Designing an antibody Fv against a bacterial DUF211 domain-containing protein

This site asks a binder to do two kinds of chemistry in a small space. On the target, a bacterial DUF211 domain-containing protein, nonpolar side chains from strands and a helix lie among acidic residues and exposed backbone groups. A binder has to cover the greasy surface while giving hydrogen-bond partners to any polar groups it takes out of water.

Target sequence: MVFVKRIVLDVLKPHQPNALEFSSSIAKAGSDYRVHLTVIEVDERTETLQIEVVGNAIDFEAVQSTISDMGGSLHSIDEVEVQSETDAG

Starting Fv: VH: EVQLVESGAEVKKPGSSVKVSCKASGDGFLAYAISWVRQAPGQGLEWMGGIIPLFGAANYAQKFQGRVTITADESTSTAYMELSSLRSEDTAVYYCARQPILPKLAPDYGGALGVWGQGTTVTVSS VL: QSALTQPASVSGSLGQSVTISCTGSSSDIRGYFGISWYQQHPGKAPNLMIYDTKRASGVSNRFSGSKSGNTASLTISGLQAEDEADYYCSSLTDFPITVFGGGTKLTVL

Co-folded model of the target and the binder:
Amino acid sequence: MVFVKRIVLDVLKPHQPNALEFSSSIAKAGSDYRVHLTVIEVDERTETLQIEVVGNAIDFEAVQSTISDMGGSLHSIDEVEVQSETDAG
Amino acid sequence: EVQLVESGAEVKKPGSSVKVSCKASGDGFLAYAISWVRQAPGQGLEWMGGIIPLFGAANYAQKFQGRVTITADESTSTAYMELSSLRSEDTAVYYCARQPILPKLAPDYGGALGVWGQGTTVTVSS
Amino acid sequence: QSALTQPASVSGSLGQSVTISCTGSSSDIRGYFGISWYQQHPGKAPNLMIYDTKRASGVSNRFSGSKSGNTASLTISGLQAEDEADYYCSSLTDFPITVFGGGTKLTVL
């Protein structure tokens, strides 16, 4: 079994909510998530973001639904880091 | 050469369920998302849902929410689509198709459905 | 949730060019992966022809994709009899969710 430890997402966001609210909401999707958000491009109506999420076992569906609920669209998954199930304790 | 091989044709009664399999040959099953697309006779393509096996994450078209379940088994490189409460209008060809989960690294397909199964005919009749 | 609109049918003569349109929202057409195009012959699975504006591997250079405004276009030059098929556009605005257009039947005269 593998656990997803880190994902990097290419996300298109409407101007609202602001980037801080957006990243905070994603971090709240899990108890131990650390979120790093970089603004790549700002257009007249949208912002293109790179979003890194780090955790011990990332629930992709929770992250995905949080983004969608805020009006964001997932363009692509750019990076994935996985770890084998080696730490039983 | 990557191939998606679907299970054989099915004839089902109304009210029953059908489960279609899609076995991927070749390497890297976890590198892809698997989608299910159906086509009723004389009709267009209709995306039903898909799964990203690495994440265990399934998405469903709203029309099918509650009736369709999509799963994957990494150990056999096989995805499954189960459609319940079958009706005559569910008579269709059911395709599986795949796309890479890291589409920026996919030189031949981008994020598109690049490899398709041959389709499974499901007939719902009394 | 977006809808992609295609004409129901188009026709062209052998050796001529034809263009099939696909109209959607700005996010569908200008999304990172743009619009993909699939060809489907009767009784066969769809086959990827174009992703965004690029040809899939093995696809003839008679097929080209373009986009402008809220419209993506598939152009087929030098029409041949085997080009007679159904053509679908699709968008991937919210990975991995795919939306298909209604399809266009191409008749070669």
């Amino acid at each position: 079994m593998v656990f997803v430890k880190r994902i990097v997402l290419d996300v298109l966001k409407p101007h609202q909510p602001n980037a801080l609210e957006f990243s905070s909401s994603i971090a709240k999707a899990g108890s131990d998530y650390r979120v790093h958000l970089t603004v790549i491009e700002v257009d007249e109506r949208t912002e293109t973001l790179q979003i890194e999420v780090v955790g011990n076992a990332i629930d992709f569906e929770a992250v995905q639904s949080t983004i969608s609920d805020m009006g964001g669209s997932l363009h692509s998954i750019d990076e994935v880091e996985v770890q084998s199930e080696t730490d039983a304790g | 050469e990557v191939q998606l091989v679907e299970s054989g044709a099915e004839v089902k009664k109304p009210g029953s369920s059908v489960k279609v399999s899609c076995k991927a040959s070749g390497d890297g099953f976890l590198a892809y998302a698997i989608s299910w697309v159906r086509q009723a006779p004389g009709q267009g393509l209709e995306w039903m849902g898909g799964i990203i096996p690495l994440f265990g994450a399934a998405n469903y078209a709203q029309k099918f929410q509650g009736r369709v379940t999509i799963t994957a088994d990494e150990s056999t490189s096989t995805a499954y689509m189960e459609l319940s409460s079958l009706r005559s209008e569910d008579t269709a060809v059911y395709y599986c198709a795949r796309q890479p989960i890291l589409p920026k690294l996919a030189p031949d397909y981008g994020g598109a459905l690049g490899v398709w199964g041959q389709g499974t005919t499901v007939t719902v009749s009394s | 949730q977006s809808a992609l609109t295609q004409p129901a049918s188009v026709s062209g003569s052998l050796g001529q060019s034809v263009t099939i349109s696909c109209t959607g929202s700005s996010s569908d057409i200008r999304g990172y992966f743009g619009i993909s195009w699939y060809q489907q012959h009767p009784g066969k699975a769809p086959n990827l022809m174009i992703y965004d504006t690029k040809r899939a591997s093995g696809v003839s250079n008679r097929f080209s994709g373009s986009k402008s405004g809220n419209t993506a276009s598939l152009t087929i030059s030098g029409l041949q009899a085997e080009d007679e098929a159904d053509y679908y556009c699709s968008s991937l605005t919210d990975f991995p969710i795919t939306v298909f257009g209604g399809g266009t039947k191409l008749t070669v005269l």

Every structure and binding outcome here comes from computation, and none from measurement. Binder residues are marked HC (heavy chain) or LC (light chain), and unmarked residues belong to the target. Numbering runs sequentially along each chain, not by an antibody scheme. Each round modifies the parent, the best design so far.

At the start, CDR-H2 lies against F60 and nearby nonpolar residues, CDR-H3 follows the stretch from S76 to E79, and the light chain meets L74 to S76.

Q: How is binding affected by HC A58->G?

A: It isn't, really, according to the prediction. This CDR-H2 residue only grazes E61, with or without its methyl group, so that group probably contributes little. LC F33 also loses its packing against H75, at no evident net cost. The parent stays.

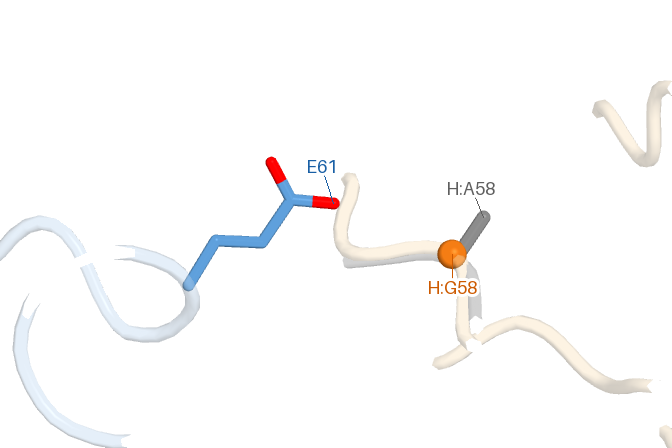
HC A58->G beside target E61, with the old side chain in gray, the new one in orange and the target in blue. Only one of the repeated predictions is pictured each time, with dashes for its possible hydrogen bonds; only those that persist from model to model count as bonds in the text.

Q: Would HC I101->N hurt how this binder sticks to the target?

A: Yes, it's predicted to hurt. The CDR-H3 isoleucine only brushes I77, yet with asparagine the complex cannot be modelled reliably. A nonpolar side chain here may help shape the loop in a way that a polar amide cannot. The swap is dropped.

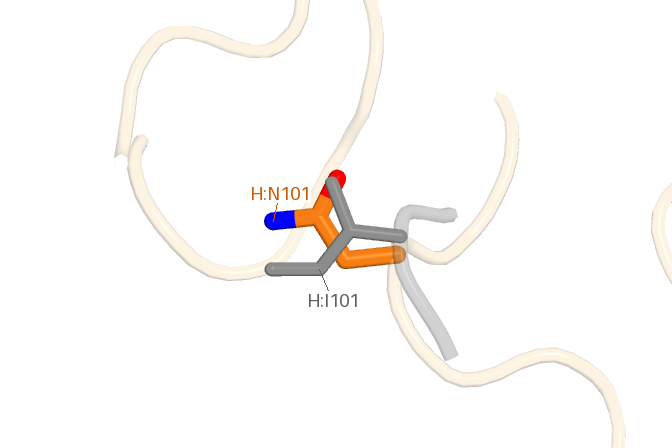
HC I101->N, with no target residue near enough to be drawn.

Q: Where does the set HC A57->K, HC I101->M and LC F95->I belong: stronger binder, weaker binder or no change?

A: A much weaker binder, by prediction. In the parent, HC A57 sits against F60 and E61, and HC I101 skims I77. LC F95, in CDR-L3, rests on L74 and I77 and makes a backbone-to-backbone hydrogen bond with L74. The variant has no trustworthy pose. Lysine may crowd the helix, or the lost ring may leave a gap, but these effects cannot be separated. None of the swaps is kept.

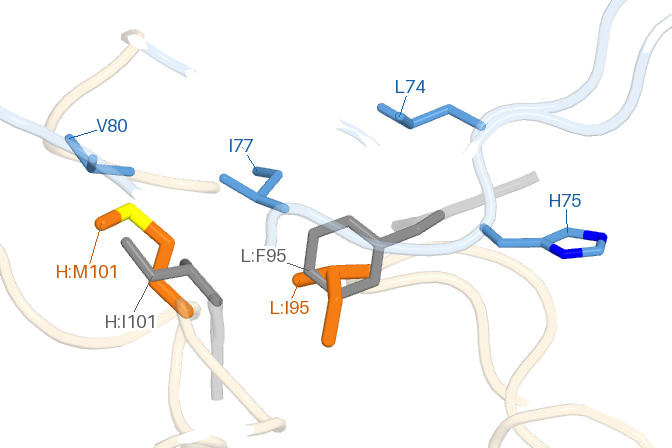
LC F95->I and HC I101->M with target L74, H75, I77 and V80.

Q: What's the likely effect of HC F55->Y?

A: Likely a loss in binding. HC F55, in CDR-H2, nestles among V4, I7, F60, I77 and V80. Tyrosine adds only a hydroxyl, yet the binder's placement becomes uncertain. This greasy patch probably lacks room or a hydrogen-bond partner for it. Phenylalanine stays.

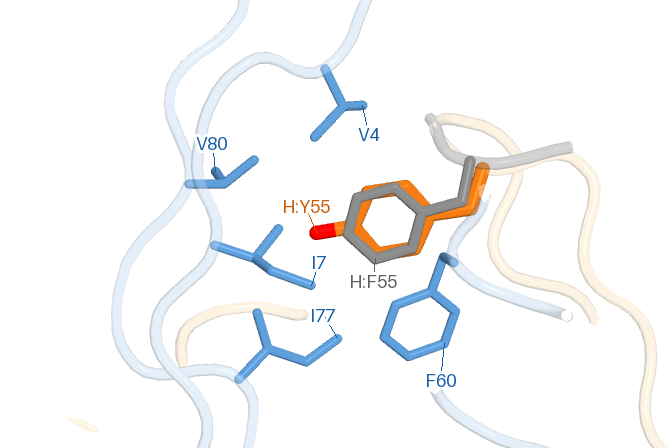
HC F55->Y among target V4, I7, F60, I77 and V80.

Q: How is binding affected by HC F55->I?

A: Very negatively, in the prediction. Isoleucine is nonpolar like the patch, but no convincing complex emerges. Greasiness alone seems insufficient: a shorter, branched side chain probably cannot fill the space as the flat ring does. The parent is unchanged.

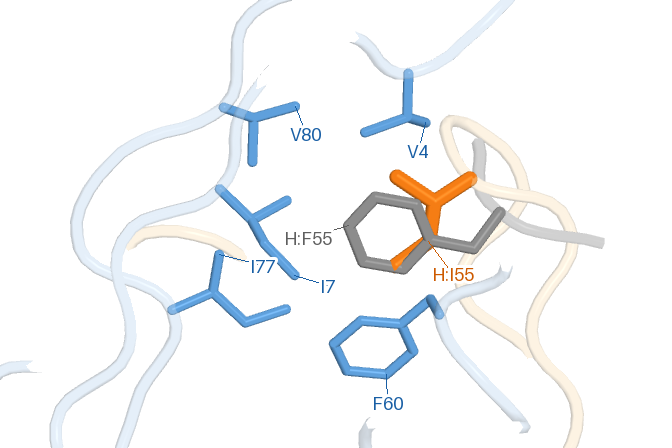
HC F55->I among target V4, I7, F60, I77 and V80.

Q: Would HC L54->K, LC F33->Q and LC D94->N together hurt the binder's hold?

A: Yes, they're predicted to hurt. In the parent, HC L54 touches V82, LC F33 covers H75 and S76, and LC D94 hydrogen-bonds to the L74 backbone. The new contacts are too uncertain to describe. Making nonpolar side chains charged or polar may cost packing, and the amide may alter the hydrogen bond, but no single swap can be blamed. All are discarded.

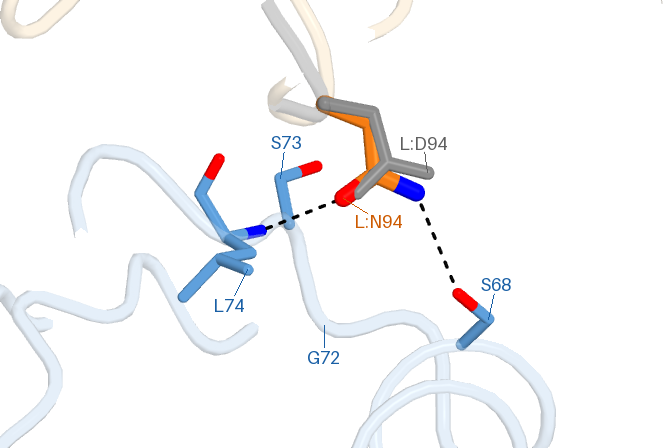
LC D94->N near target S68, G72, S73 and L74.

Q: Is HC I101->L a case of stronger binder, weaker binder or no change?

A: Stronger binder, as computed. Leucine keeps the light touch on I77 and also grazes V80. So small a difference in contacts hardly explains the gain, though moving the branch away from the backbone may let CDR-H3 settle better while staying nonpolar. This becomes the parent.

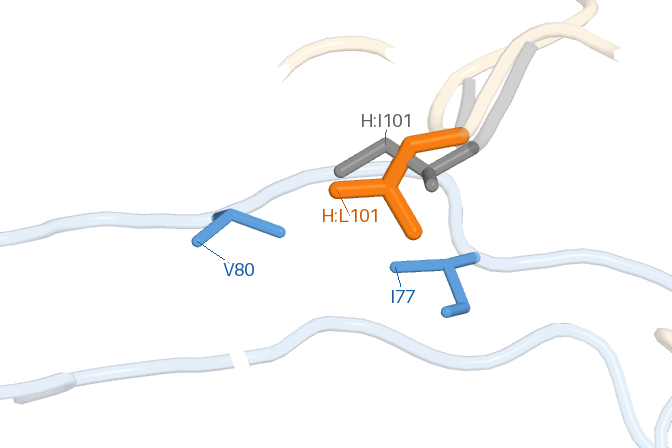
HC I101->L beside target I77 and V80.

Q: What's the likely effect of LC F33->P, LC T93->I and LC F95->L?

A: Likely a large loss in binding. The swaps remove the LC F33 ring from H75 and S76 and the LC F95 ring from L74 and I77, while LC T93 has only glancing contact with S73, L74 and H75. No dependable pose results. Losing both rings may leave the light chain too little surface against the strand, although no swap is tested alone. The parent stays.

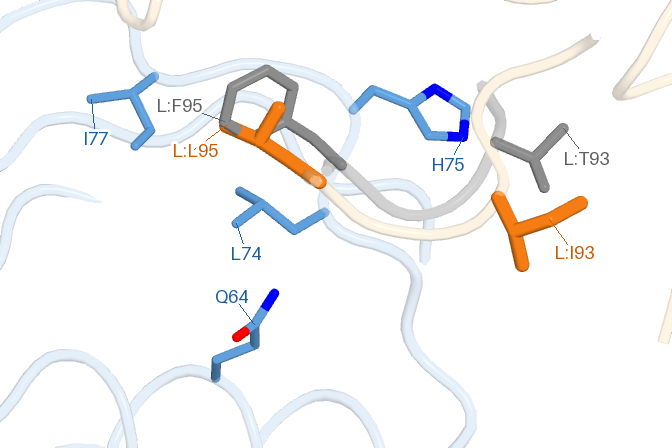
LC F95->L and LC T93->I with target Q64, L74, H75 and I77.

Q: How is binding affected by HC K104->M?

A: Negatively, the modelling suggests. This CDR-H3 lysine forms salt bridges with D10 and D78 and lies against D78. Methionine is similarly long but uncharged, and finds no lasting contact. LC Y32 gains packing on S76, which apparently does not make up for the lost charge pairing. Lysine is retained.

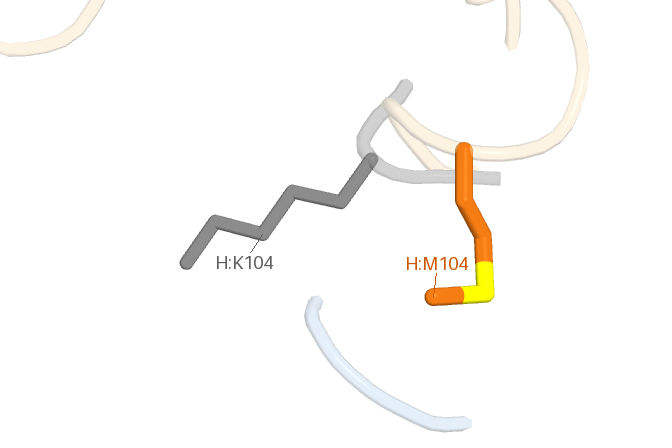
HC K104->M, with the old binder laid onto the new pose and no target residue near enough to be drawn.

Q: Would HC L102->N, LC F33->P and LC T93->I hurt how this binder sticks?

A: No, they're expected to help, actually. HC L102 leans on I77 and E79, whereas the asparagine lies against D78 and hydrogen-bonds to its backbone. Next door, HC L101 gains a backbone-to-backbone hydrogen bond with I77. LC P33 gives up the old ring's contacts with H75 and S76, and LC I93 only brushes S73.

Elsewhere, HC I52 reaches I77 and HC L54 moves from V82 to V80, while HC N59 loses its hydrogen bond to Q64 and HC K104 its salt bridge to D10. Pairing CDR-H3 with the strand's backbone plausibly outweighs the losses, but the credit belongs to the swaps as a group. All three enter the new parent.

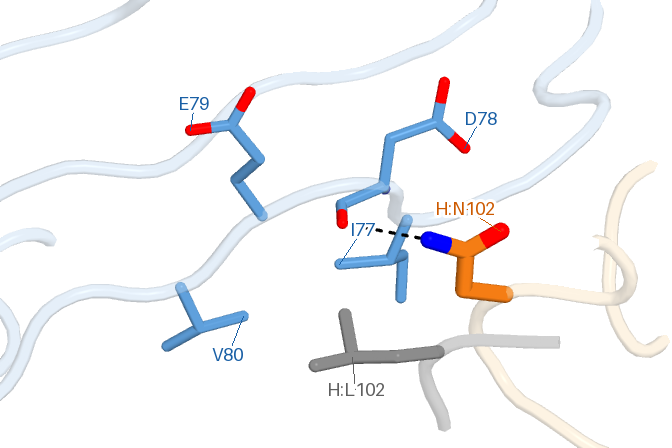
HC L102->N along target I77, D78, E79 and V80.

Q: Which bin fits LC D94->L: stronger binder, weaker binder or no change?

A: Weaker binder, by a large predicted margin. Leucine lies against S73 and L74, but the hydrogen bond from this CDR-L3 position to the L74 backbone is gone. Covering a backbone group without offering it a partner probably costs more than the packing returns. The swap is dropped.

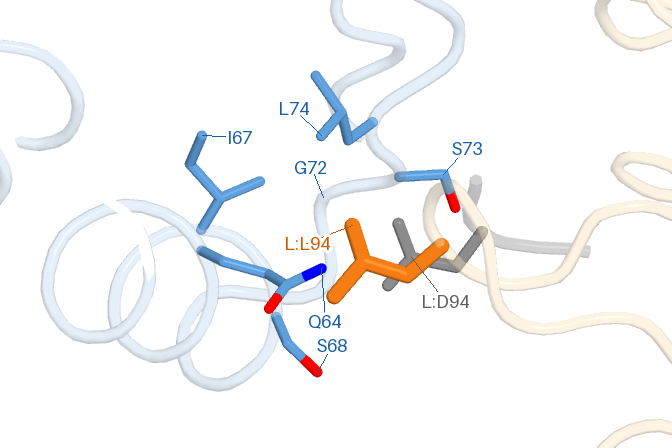
LC D94->L with target Q64, I67, S68, G72, S73 and L74.

Q: What's the likely effect of HC F55->M, HC L101->V and HC P103->N?

A: Likely a steep loss in binding. HC M55 still meets V4, F60 and V80 but misses I7 and I77. HC V101 keeps the backbone bond and packing with I77, and HC N103 trades packing on S76 for a backbone hydrogen bond. HC K104 even regains salt bridges with D10 and D78. An underfilled nonpolar patch would fit the earlier swaps of HC F55, though this round cannot isolate that cause. The parent stands.

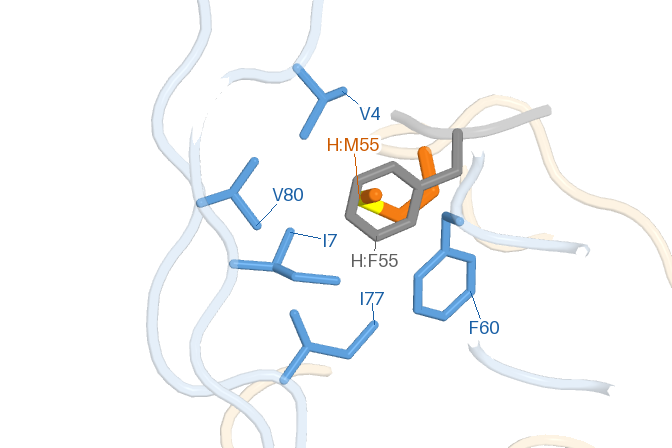
HC F55->M among target V4, I7, F60, I77 and V80.

Q: How is binding affected by HC F55->N, LC Y32->S and LC L92->N?

A: Negatively, and the predicted drop is large. A polar amide replaces the ring in the nonpolar patch, serine replaces the CDR-L1 tyrosine that rests on H75, and another amide replaces a leucine that skims L74 and H75. The binder cannot be placed with confidence. Lost nonpolar packing is a plausible cause, with each swap's share unknown. None is carried forward.

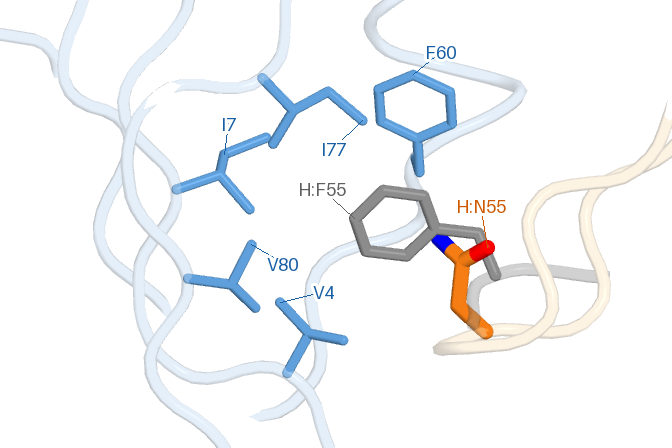
HC F55->N among target V4, I7, F60, I77 and V80.

Q: Would LC D94->S hurt the binder's grip on the target?

A: No, it's actually predicted to help. Serine preserves the hydrogen bond to the L74 backbone and adds packing against S73. Meanwhile Q64 changes hydrogen-bond partners, from the LC F95 backbone to HC N59. A small, neutral hydroxyl may satisfy the strand without the cost of partly burying a charge. This becomes the parent.

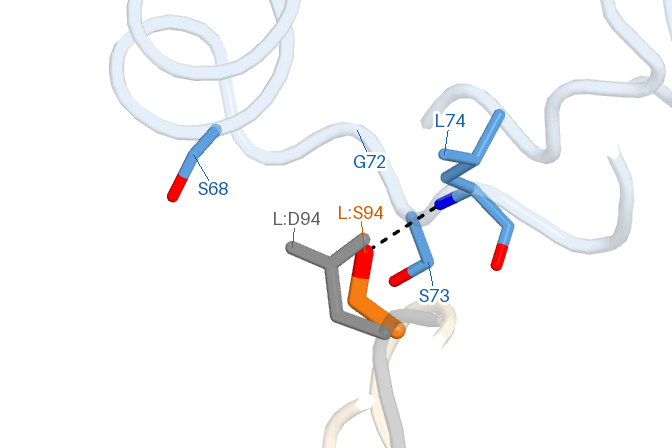
LC D94->S near target S68, G72, S73 and L74.

Q: How does LC S94->Y sort: stronger binder, weaker binder or no change?

A: A far weaker binder, as modelled. Tyrosine still touches S73 but loses the bond to the L74 backbone. Its hydroxyl probably sits too far out to stand in for serine's. As with leucine here, packing does not seem to replace that hydrogen bond. Serine stays.

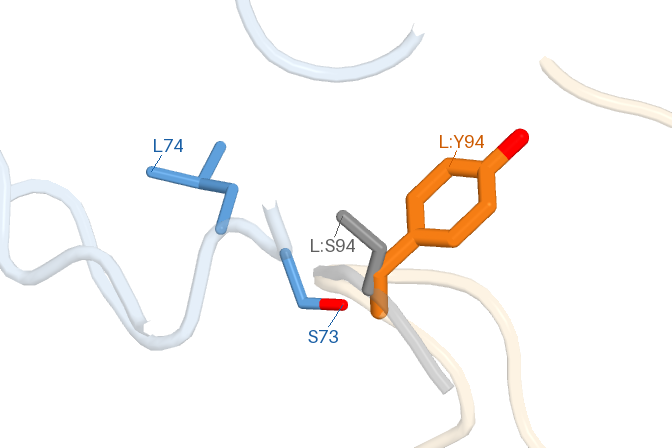
LC S94->Y beside target S73 and L74.

Q: What's the likely effect of HC A31->L, HC N102->F and LC L92->I?

A: Likely a loss in binding. HC F102 spreads over I77, D78, E79 and V80, but the hydrogen bond to the D78 backbone disappears, as do the HC L101 backbone bond and HC I52 packing with I77. LC I92 loses leucine's contact with H75, and HC position 31, in CDR-H1, has no steady contact either way. HC P103 regains S76, and HC K104 regains D10 and D78. The lost backbone pairing may outweigh these additions, though the swaps are not separated. The parent is kept.

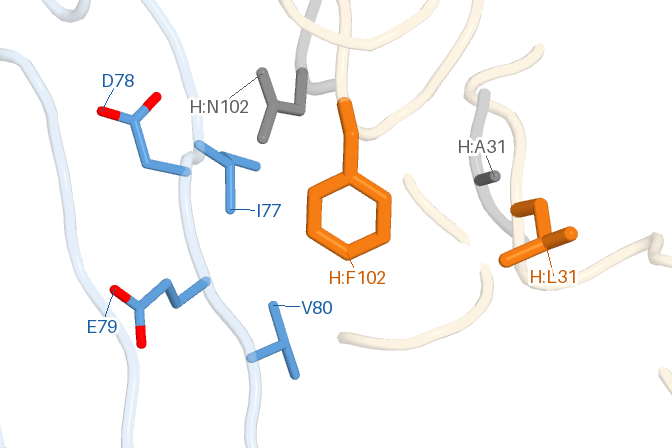
HC N102->F and HC A31->L with target I77, D78, E79 and V80.

The best design overall comes from round 14 and carries HC I101->L, HC L102->N, LC F33->P, LC T93->I and LC D94->S. It is predicted to bind far better than the start, with moderate confidence in its modelled interface.

Final Fv: VH: EVQLVESGAEVKKPGSSVKVSCKASGDGFLAYAISWVRQAPGQGLEWMGGIIPLFGAANYAQKFQGRVTITADESTSTAYMELSSLRSEDTAVYYCARQPLNPKLAPDYGGALGVWGQGTTVTVSS VL: QSALTQPASVSGSLGQSVTISCTGSSSDIRGYPGISWYQQHPGKAPNLMIYDTKRASGVSNRFSGSKSGNTASLTISGLQAEDEADYYCSSLISFPITVFGGGTKLTVL

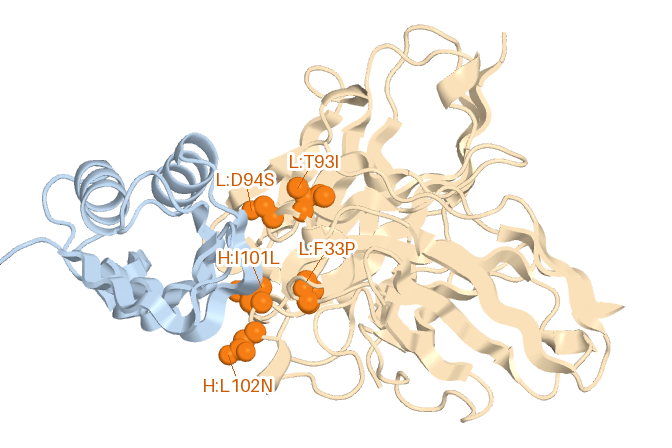
The whole final complex, with the target in pale blue, the binder in pale orange and side chains that differ from the start as orange spheres.

Against this target, the predictions favor a nonpolar anchor beside a run of hydrogen bonds to the strand backbone. The anchor is phenylalanine at HC 55, set among V4, I7, F60, I77 and V80 and flanked by HC I52, HC L54 and HC A57, with HC N59 bonding to Q64. In CDR-H3 they favor leucine at HC 101 and, on evidence from grouped swaps, asparagine at HC 102, which pair with the backbones of I77 and D78. Lysine is preferred to methionine at HC 104, although its salt bridges are absent from the final interface.

On the light chain, they favor a small hydrogen-bonding side chain at LC 94, with serine the best tried. LC Y32 and LC L92 cover H75, and LC F95 both packs against and bonds to L74, so these look worth keeping, though each is changed only in combination. The predictions argue against replacing or hydroxylating the HC 55 ring, putting a polar amide at HC 101, placing a bulky residue at LC 94, and trading hydrogen bonds to the target's backbone for extra packing.